# Substitutions in a nanobody designed against holo-[acyl-carrier-protein] synthase

The target is holo-[acyl-carrier-protein] synthase from Lactobacillaceae: MIKGLGVDIAEIDRVRKIYGKHPKFVDKILNPDEIEVFDSLNTEKQKMTYLTGRFSSKESFTKAMGTGLGKIGFHDLSILNHPSGQPYIKTDIFDGNIQISISDTDELVITEVIIEEE

The starting nanobody, numbered sequentially rather than by an antibody scheme: QVQLVESGGGVVQPGRSLRLSCAASGFTYSGFEEGWYRQAPGKQRELVASIISIVDEPNYADSVKGRFTISRDNSKNTMYLQMNSLKPEDTAVYYCARGNRLVTFRAGNVDYWGQGTQVTVSS

Predicted complex (target, then binder):
């Protein structure tokens, strides 16, 4: 049974400008396991899309939980990838099933999170 | 549910100062960008000042630069607008605004609004 749904949209160029002026923005959003992936990406475009997608995914998760980011911090969850490339959420704050999808263009990232009971 | 409550509005003479406060209650999240909009009679709501909370970066409309200062007290989850050297043109209803998304901060993208506080600067 679906318990919550969160959707979010984010502008990659907005993130690019913030990161360019405040590089420590990465540390405020990503956990070490996510930073490891971020650092491994080969292009600025890939890095900005990744950072935007992780921020947006965390916002979508908190919307699905119904609490917003104020009670759930950026470091309470990580969005990682299975070997297949499919994203998943690693977190201790929800025990049910969590589904996530991430889509992007050159300009935008759209994320969706569904939480459900087994 | 987030509730934004403005206070500190009033009637003042030109050249005087006011300090507006915006307290967030029913707190469930921190906004990504927060700010103040104003709306004069017959005009569209316009951005006055904003702050990107996570990096503490303020931005100002050209019409208020050097006169207004936005700040935030994170311990009280309260945002302030210090308005110095007030002019009759500053007369408006002032609204707190909060955006959670990584998008351009404009009225159409605001996620939550306060109820507004009247500021009147009369000669």
């Amino acid at each position: 049974m679906i318990k919550g749904l969160g959707v979010d949209i984010a502008e990659i160029d907005r993130v690019r400008k913030i990161y360019g002026k405040h590089p420590k923005f990465v540390d405020k959003i990503l956990n070490p396991d996510e930073i490891e992936v971020f650092d491994s990406l080969n292009t600025e475009k890939q890095k900005m899309t990744y950072l935007t997608g992780r921020f947006s995914s965390k916002e979508s998760f908190t919307k699905a939980m119904g609490t917003g980011l104020g009670k759930i911090g950026f470091h309470d969850l990580s969005i990682l990838n299975h070997p297949s490339g499919q994203p998943y959420i690693k977190t201790d704050i929800f025990d049910g099933n969590i589904q996530i999808s991430i889509s992007d263009t050159d300009e935008l990232v759209i994320t969706e999170v569904i939480i459900e009971e087994e | 549910q987030v509730q934004l409550v403005e206070s500190g509005g009033g009637v003042v003479q030109p050249g005087r100062s006011l300090r507006l406060s915006c307290a967030a209650s029913g707190f469930t999240y921190s906004g990504f960008e927060e700010g103040w909009y104003r709306q004069a009679p017959g005009k569209q709501r316009e951005l006055v000042a904003s702050i990107i909370s996570i990096v503490d970066e303020p931005n100002y409309a050209d019409s208020v630069k050097g006169r207004f200062t936005i700040s935030r007290d994170n311990s009280k989850n309260t945002m302030y607008l210090q308005m110095n050297s007030l002019k009759p043109e500053d007369t408006a209803v002032y609204y707190c605004a909060r955006g959670n998304r990584l998008v351009t901060f404009r009225a159409g993208n605001v996620d939550y609004w306060g109820q507004g506080t009247q500021v009147t600067v009369s000669s």

Every structure and binding outcome described here is a computational prediction, and none is measured.

## Trial 1: F27Y

With F27Y, in CDR1, predicted binding holds level with the starting design, our first reference. The binder's F27 has no consistent contact with the target, whereas tyrosine rests against target T67, and binder Y29 also comes to touch target K63. Added contact does not always bring an advantage, and the reference stays unchanged.

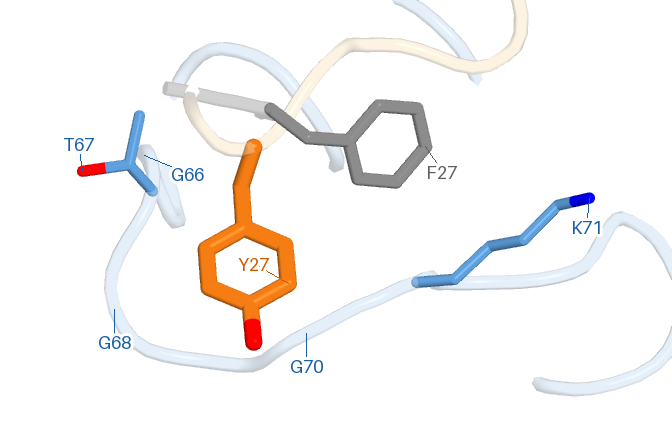
F27Y near target G66, T67, G68, G70 and K71 (blue), with the old side chain in gray, the new one in orange and the old binder superimposed on the new pose. Here and below, any dashes link polar atoms that lie close in one sampled model; some don't hold up in repeat predictions, and the text doesn't count them.

## Trial 2: I52Y

Relative to the reference, I52Y makes the predicted interaction weaker. Both side chains at this CDR2 position lie against I18 in a target helix, but in the variant binder I54 loses contact with target I29. The larger, more polar tyrosine may fit this hydrophobic surface less well than isoleucine does. I52 is retained.

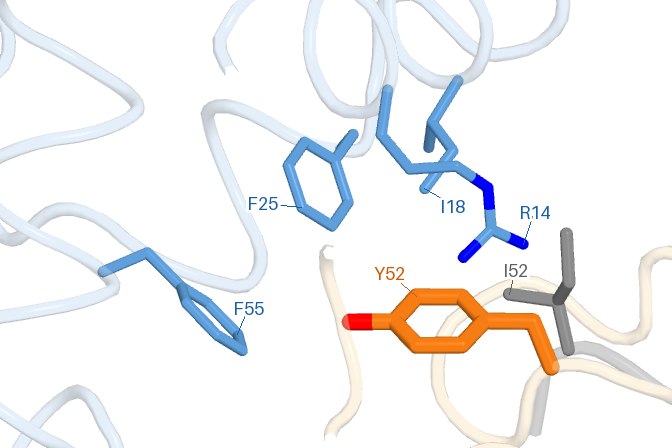
I52Y with target R14, I18, F25 and F55.

## Trial 3: T104P

The T104P variant looks, in the prediction, like a worse binder than the reference. In CDR3, T104 makes both backbone and side-chain hydrogen bonds to E11 on a target strand. Proline merely touches E11, and binder V103 loses its contact with that residue. Proline has neither a backbone NH nor a hydroxyl to offer the glutamate, which probably explains the loss. T104 stays.

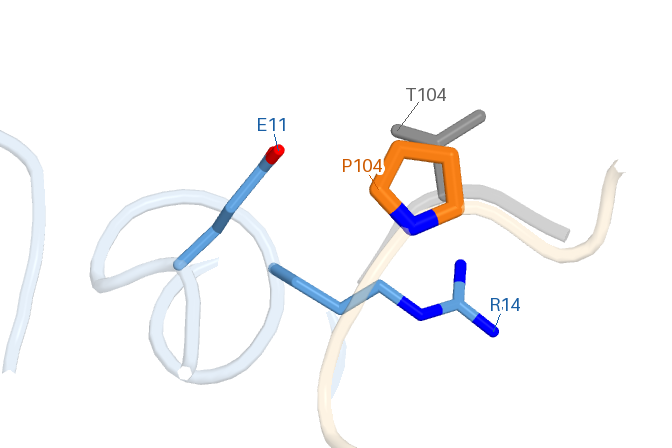
T104P with target E11 and R14.

## Trial 4: E57Y

The prediction for E57Y is that it probably gives a worse binder. In CDR2, E57 forms a salt bridge with target K21 and a hydrogen bond to target H22. Tyrosine lies against both residues but makes neither polar interaction. Surface contact appears to be a poor replacement for a carboxylate beside this lysine and histidine, and the substitution is dropped.

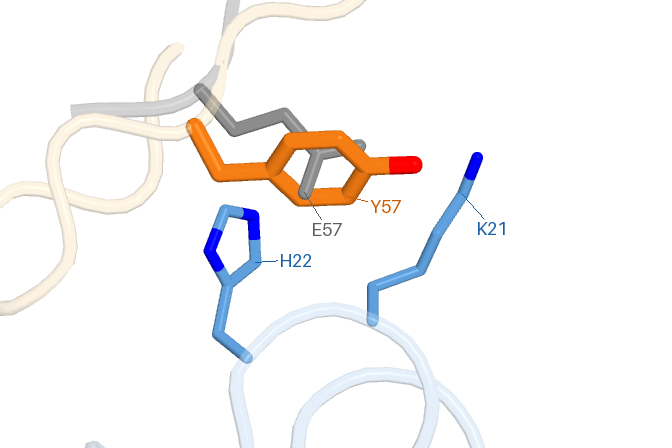
E57Y with target K21 and H22.

## Trial 5: E57D/N100D

With E57D/N100D, predicted binding improves. Binder D57 keeps the salt bridge to target K21 and the hydrogen bond to H22, and now packs against H22 as well as K21. In CDR3, position 100 only grazes target F55 and E59, before and after. Binder I54 loses contact with target I29.

The shorter acid may allow a closer fit at position 57, but the substitutions arrive together, so neither can take the credit. Both are carried into the new reference.

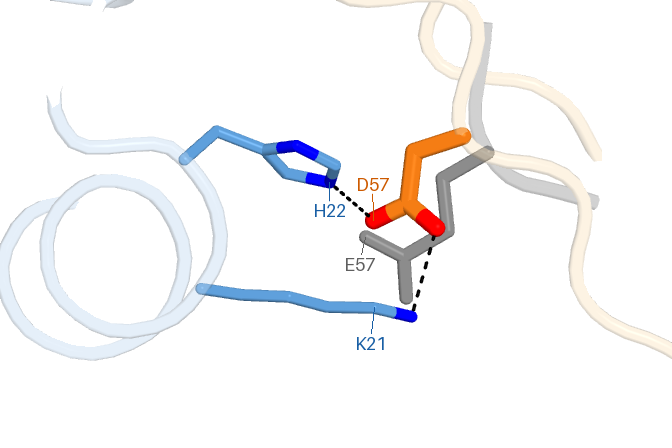
E57D with target K21 and H22.

## Trial 6: Y29S/A107P

Relative to the reference, Y29S/A107P makes the modelled interaction stronger. In CDR1, Y29 lies against target T62 and K71, whereas the small serine only brushes T62 and I72. Position 107 in CDR3 has no lasting target contact as either alanine or proline. Binder D100 now sits near the similarly charged target E59.

These contacts do not explain the gain. Removing a bulky ring or stiffening CDR3 might help, but both ideas are conjecture. This variant becomes the reference.

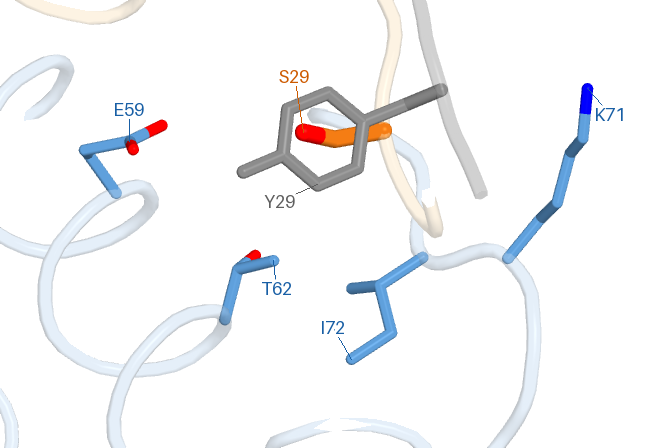
Y29S with target E59, T62, K71 and I72.

## Trial 7: S53I

As modelled, the S53I variant looks like neither a better nor a worse binder than the reference. This CDR2 position makes no steady contact with the target in either form, which may be why it tolerates a larger, nonpolar side chain. Binder V103 gains a backbone hydrogen bond to target R14 without evident benefit. The reference keeps S53.

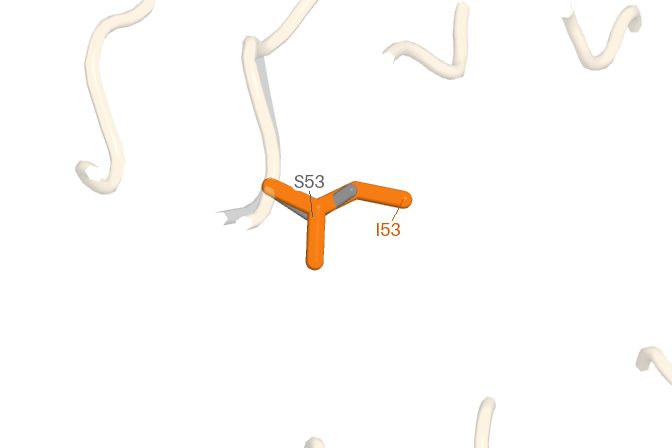
S53I, with no target residue near enough to be drawn.

## Trial 8: L102R

L102R is predicted to give a far worse binder. In CDR3, L102 sits among target A10, V15 and F55, while its backbone hydrogen-bonds to the backbone of E11. Arginine keeps that bond and the A10 and F55 contacts, but leaves V15 and forms a salt bridge with target E59. Other contacts shift too: binder V55 gains target I18, for example, while binder F32 loses target F25.

A long, charged side chain probably suits this nonpolar site too poorly for a salt bridge to compensate. The substitution is discarded.

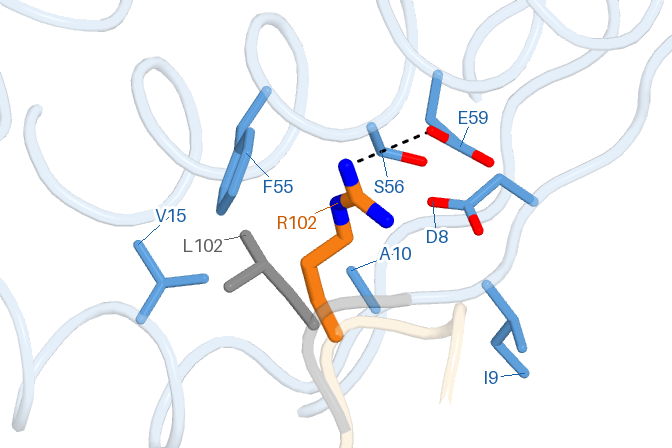
L102R with target residues including A10, V15, F55 and E59.

## Trial 9: F27R

With F27R, computed binding holds. Binder F27 makes only glancing contact with target K71, and arginine finds no stable partner. The neighbouring T28 loses its contact with target G70 at no apparent cost. Together with F27Y, this suggests that position 27 contributes little to the interface. The reference is unchanged.

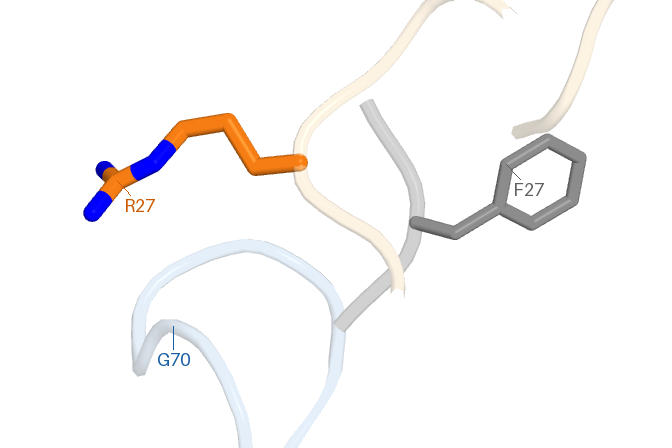
F27R with target G70.

## Trial 10: S29Y/D57E

Relative to the reference, S29Y/D57E makes the predicted interaction weaker. Both substitutions restore starting residues. Binder Y29 now lies against target L69 and G70, replacing serine's light contact with T62 and I72. Binder E57 keeps the salt bridge to target K21 and the hydrogen bond to H22, but no longer packs against either. The result supports S29 and D57 as a pair without separating their contributions, and both stay.

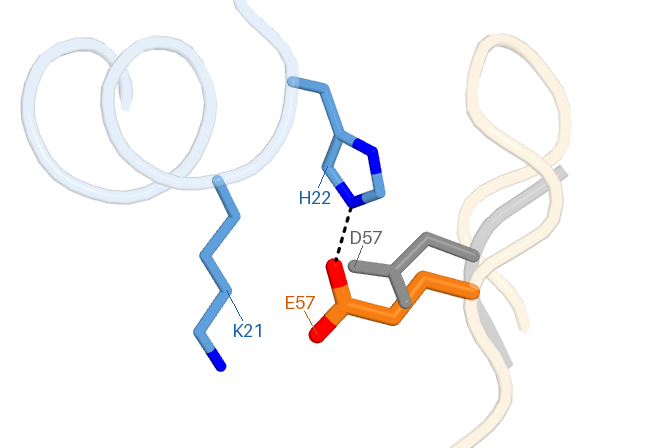
D57E with target K21 and H22.

## Trial 11: E33D/R101E

The E33D/R101E variant looks like a far worse binder than the reference in the prediction. In CDR1, D33 preserves the salt bridge that E33 makes with target R14. In CDR3, R101 only skims target D8, I9 and K63, whereas glutamate forms a salt bridge with K63 but also approaches the negative D8.

Repulsion from D8 could be responsible, as could the shorter reach of D33, and this trial cannot tell them apart. Neither substitution is kept.

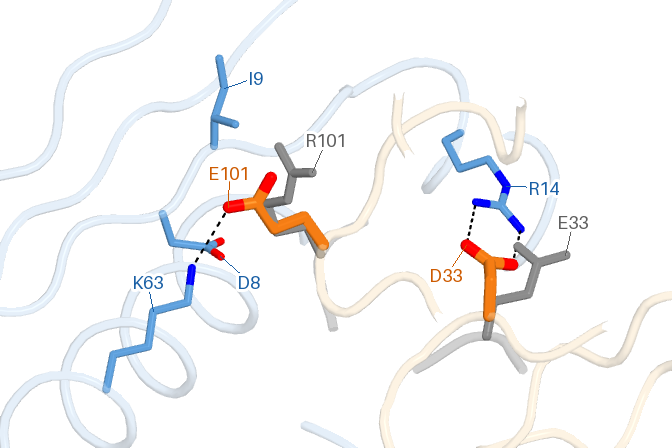
R101E and E33D with target D8, I9, R14 and K63.

## Trial 12: S29D/T104P

S29D/T104P is expected to give a far worse binder. Aspartate at binder position 29 gives up serine's faint contacts with target T62 and I72. Proline at 104 again replaces the hydrogen bonds to target E11 with simple packing. Those lost bonds are a likely contributor, although this trial alone cannot apportion the effect. The reference stands.

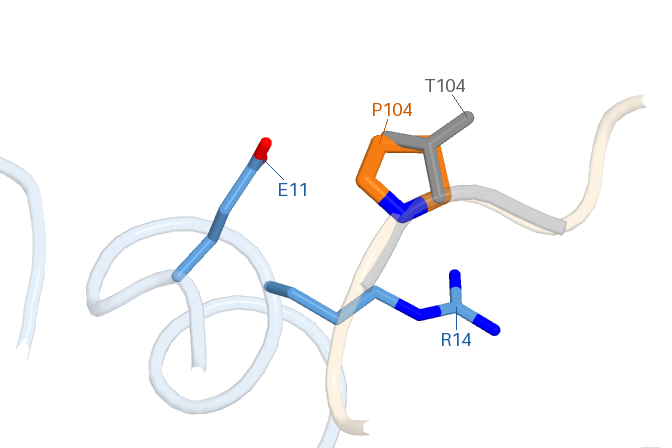
T104P with target E11 and R14.

## Trial 13: T104P

With T104P alone in the current reference, predicted binding worsens. As in the starting design, proline touches target E11 but loses threonine's hydrogen bonds to it, which strengthens the inference that these bonds matter. The decline is smaller than in trial 12, suggesting that S29D adds a cost of its own, at least alongside P104. T104 is retained.

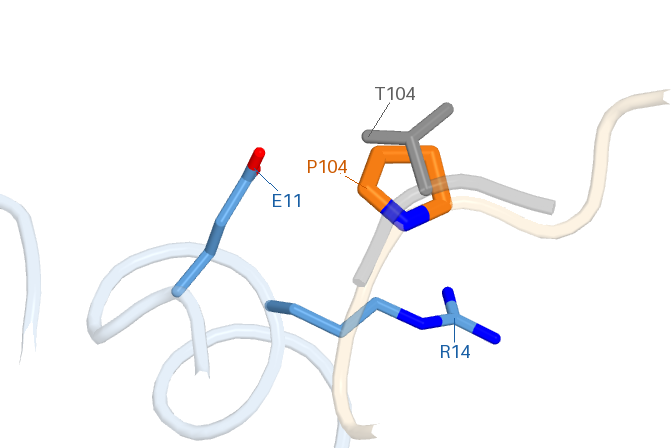
T104P beside target E11 and R14.

## Trial 14: I52Y/L102Y

Relative to the reference, I52Y/L102Y makes the computed interaction far weaker. In the reference, binder I52 meets target I18, and binder L102 meets target A10, V15 and F55. The variant cannot be placed reliably on the target, so its contacts cannot be interpreted. Crowding by the aromatic rings is plausible, but I52Y is already unfavorable in trial 2 and the share due to L102Y is unknown. Both are dropped.

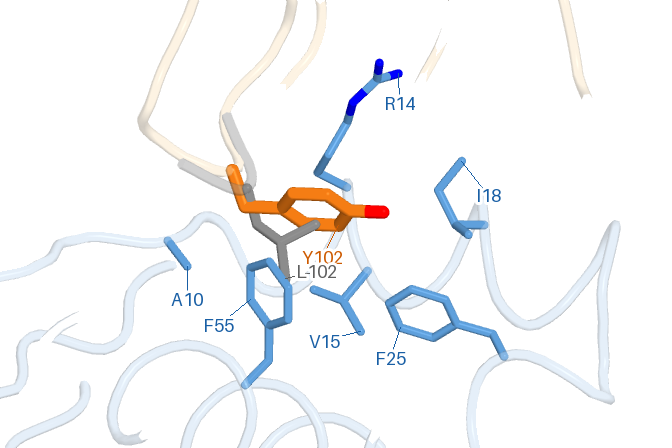
L102Y with target A10, R14, V15, I18, F25 and F55.

## Trial 15: D57R

As modelled, the D57R variant looks like a far worse binder than the reference. Arginine still touches target H22, but loses the hydrogen bond to it, along with the salt bridge and packing with target K21. Reversing the charge removes a complementary partner for the lysine. Together with E57Y, this points to a preference for an acid here, and D57 stays.

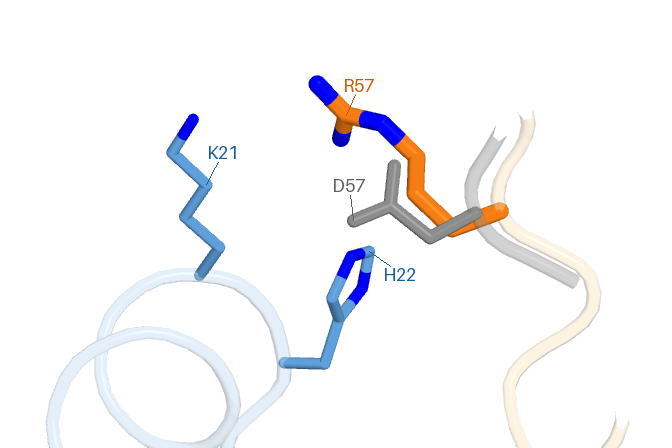
D57R with target K21 and H22.

## Trial 16: L102A

The prediction for L102A is that it probably gives a better binder. Alanine keeps the backbone hydrogen bond with target E11 and the contact with F55, while giving up A10 and V15. Elsewhere, binder F32 gains contact with target R14, and binder I54 regains target I29.

A small side chain may let the surrounding loops settle against the target while preserving the backbone pairing. That reading also fits the poor results of the variants with arginine or tyrosine here. L102A is carried forward.

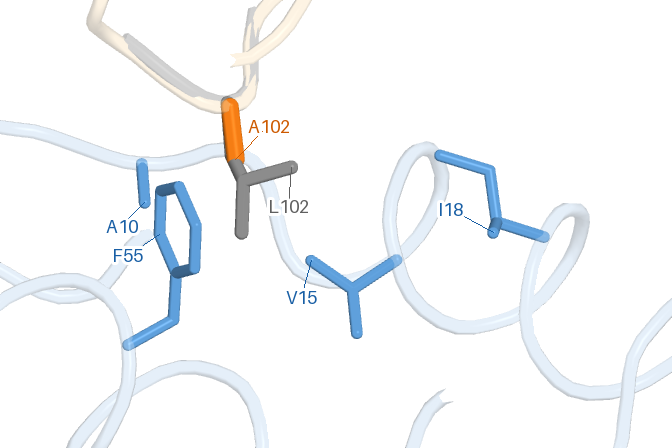
L102A with target A10, V15, I18 and F55.

## The final design: Y29S/E57D/N100D/L102A/A107P

The variant from trial 16 is the best overall. It is predicted to bind far better than the starting design, and its interface is modelled with confidence.

Final sequence: QVQLVESGGGVVQPGRSLRLSCAASGFTSSGFEEGWYRQAPGKQRELVASIISIVDDPNYADSVKGRFTISRDNSKNTMYLQMNSLKPEDTAVYYCARGDRAVTFRPGNVDYWGQGTQVTVSS

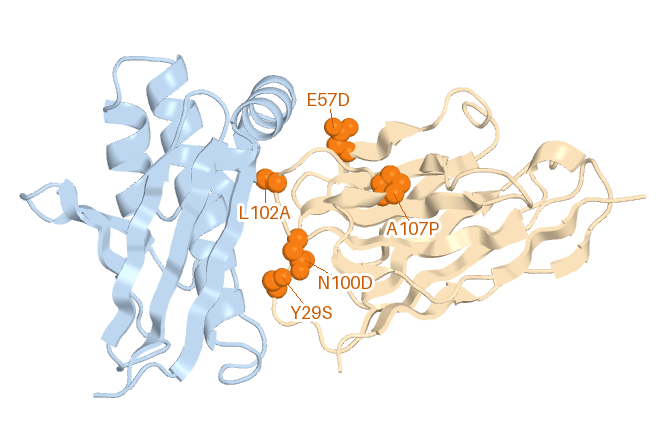
The final complex, with the target in pale blue, the binder in pale orange and the side chains that differ from the start as orange spheres.

## What this target wants from a binder

The predictions favor a hydrophobic core built from binder F32, I52, I54 and V55, which together cover target I18, F25, I29, F55 and F74. Of these binder positions only 52 is varied, and there isoleucine fares better than tyrosine. Around the core, acids meet the target's basic residues: binder E33 pairs with R14, and binder D57 with K21, while also hydrogen-bonding to H22.

In CDR3, the predictions favor preserving the hydrogen bonds to target E11, with a small nonpolar residue at 102 and threonine at 104. In CDR1, T28 lies against target T67 and G70 and pairs with the backbone of I72. Binder positions 27 and 53 tolerate the substitutions tried. S29, D100 and P107 belong to favorable pairs, though their individual benefits are unresolved.

The changes to avoid, as modelled, are proline at 104, tyrosine at 52, loss of the acid at 57, a long charged residue at 102, and the combinations E33D/R101E, S29D/T104P and I52Y/L102Y. Overall, the predictions favor side chains that suit their site in size and charge over those that simply add a contact or a salt bridge.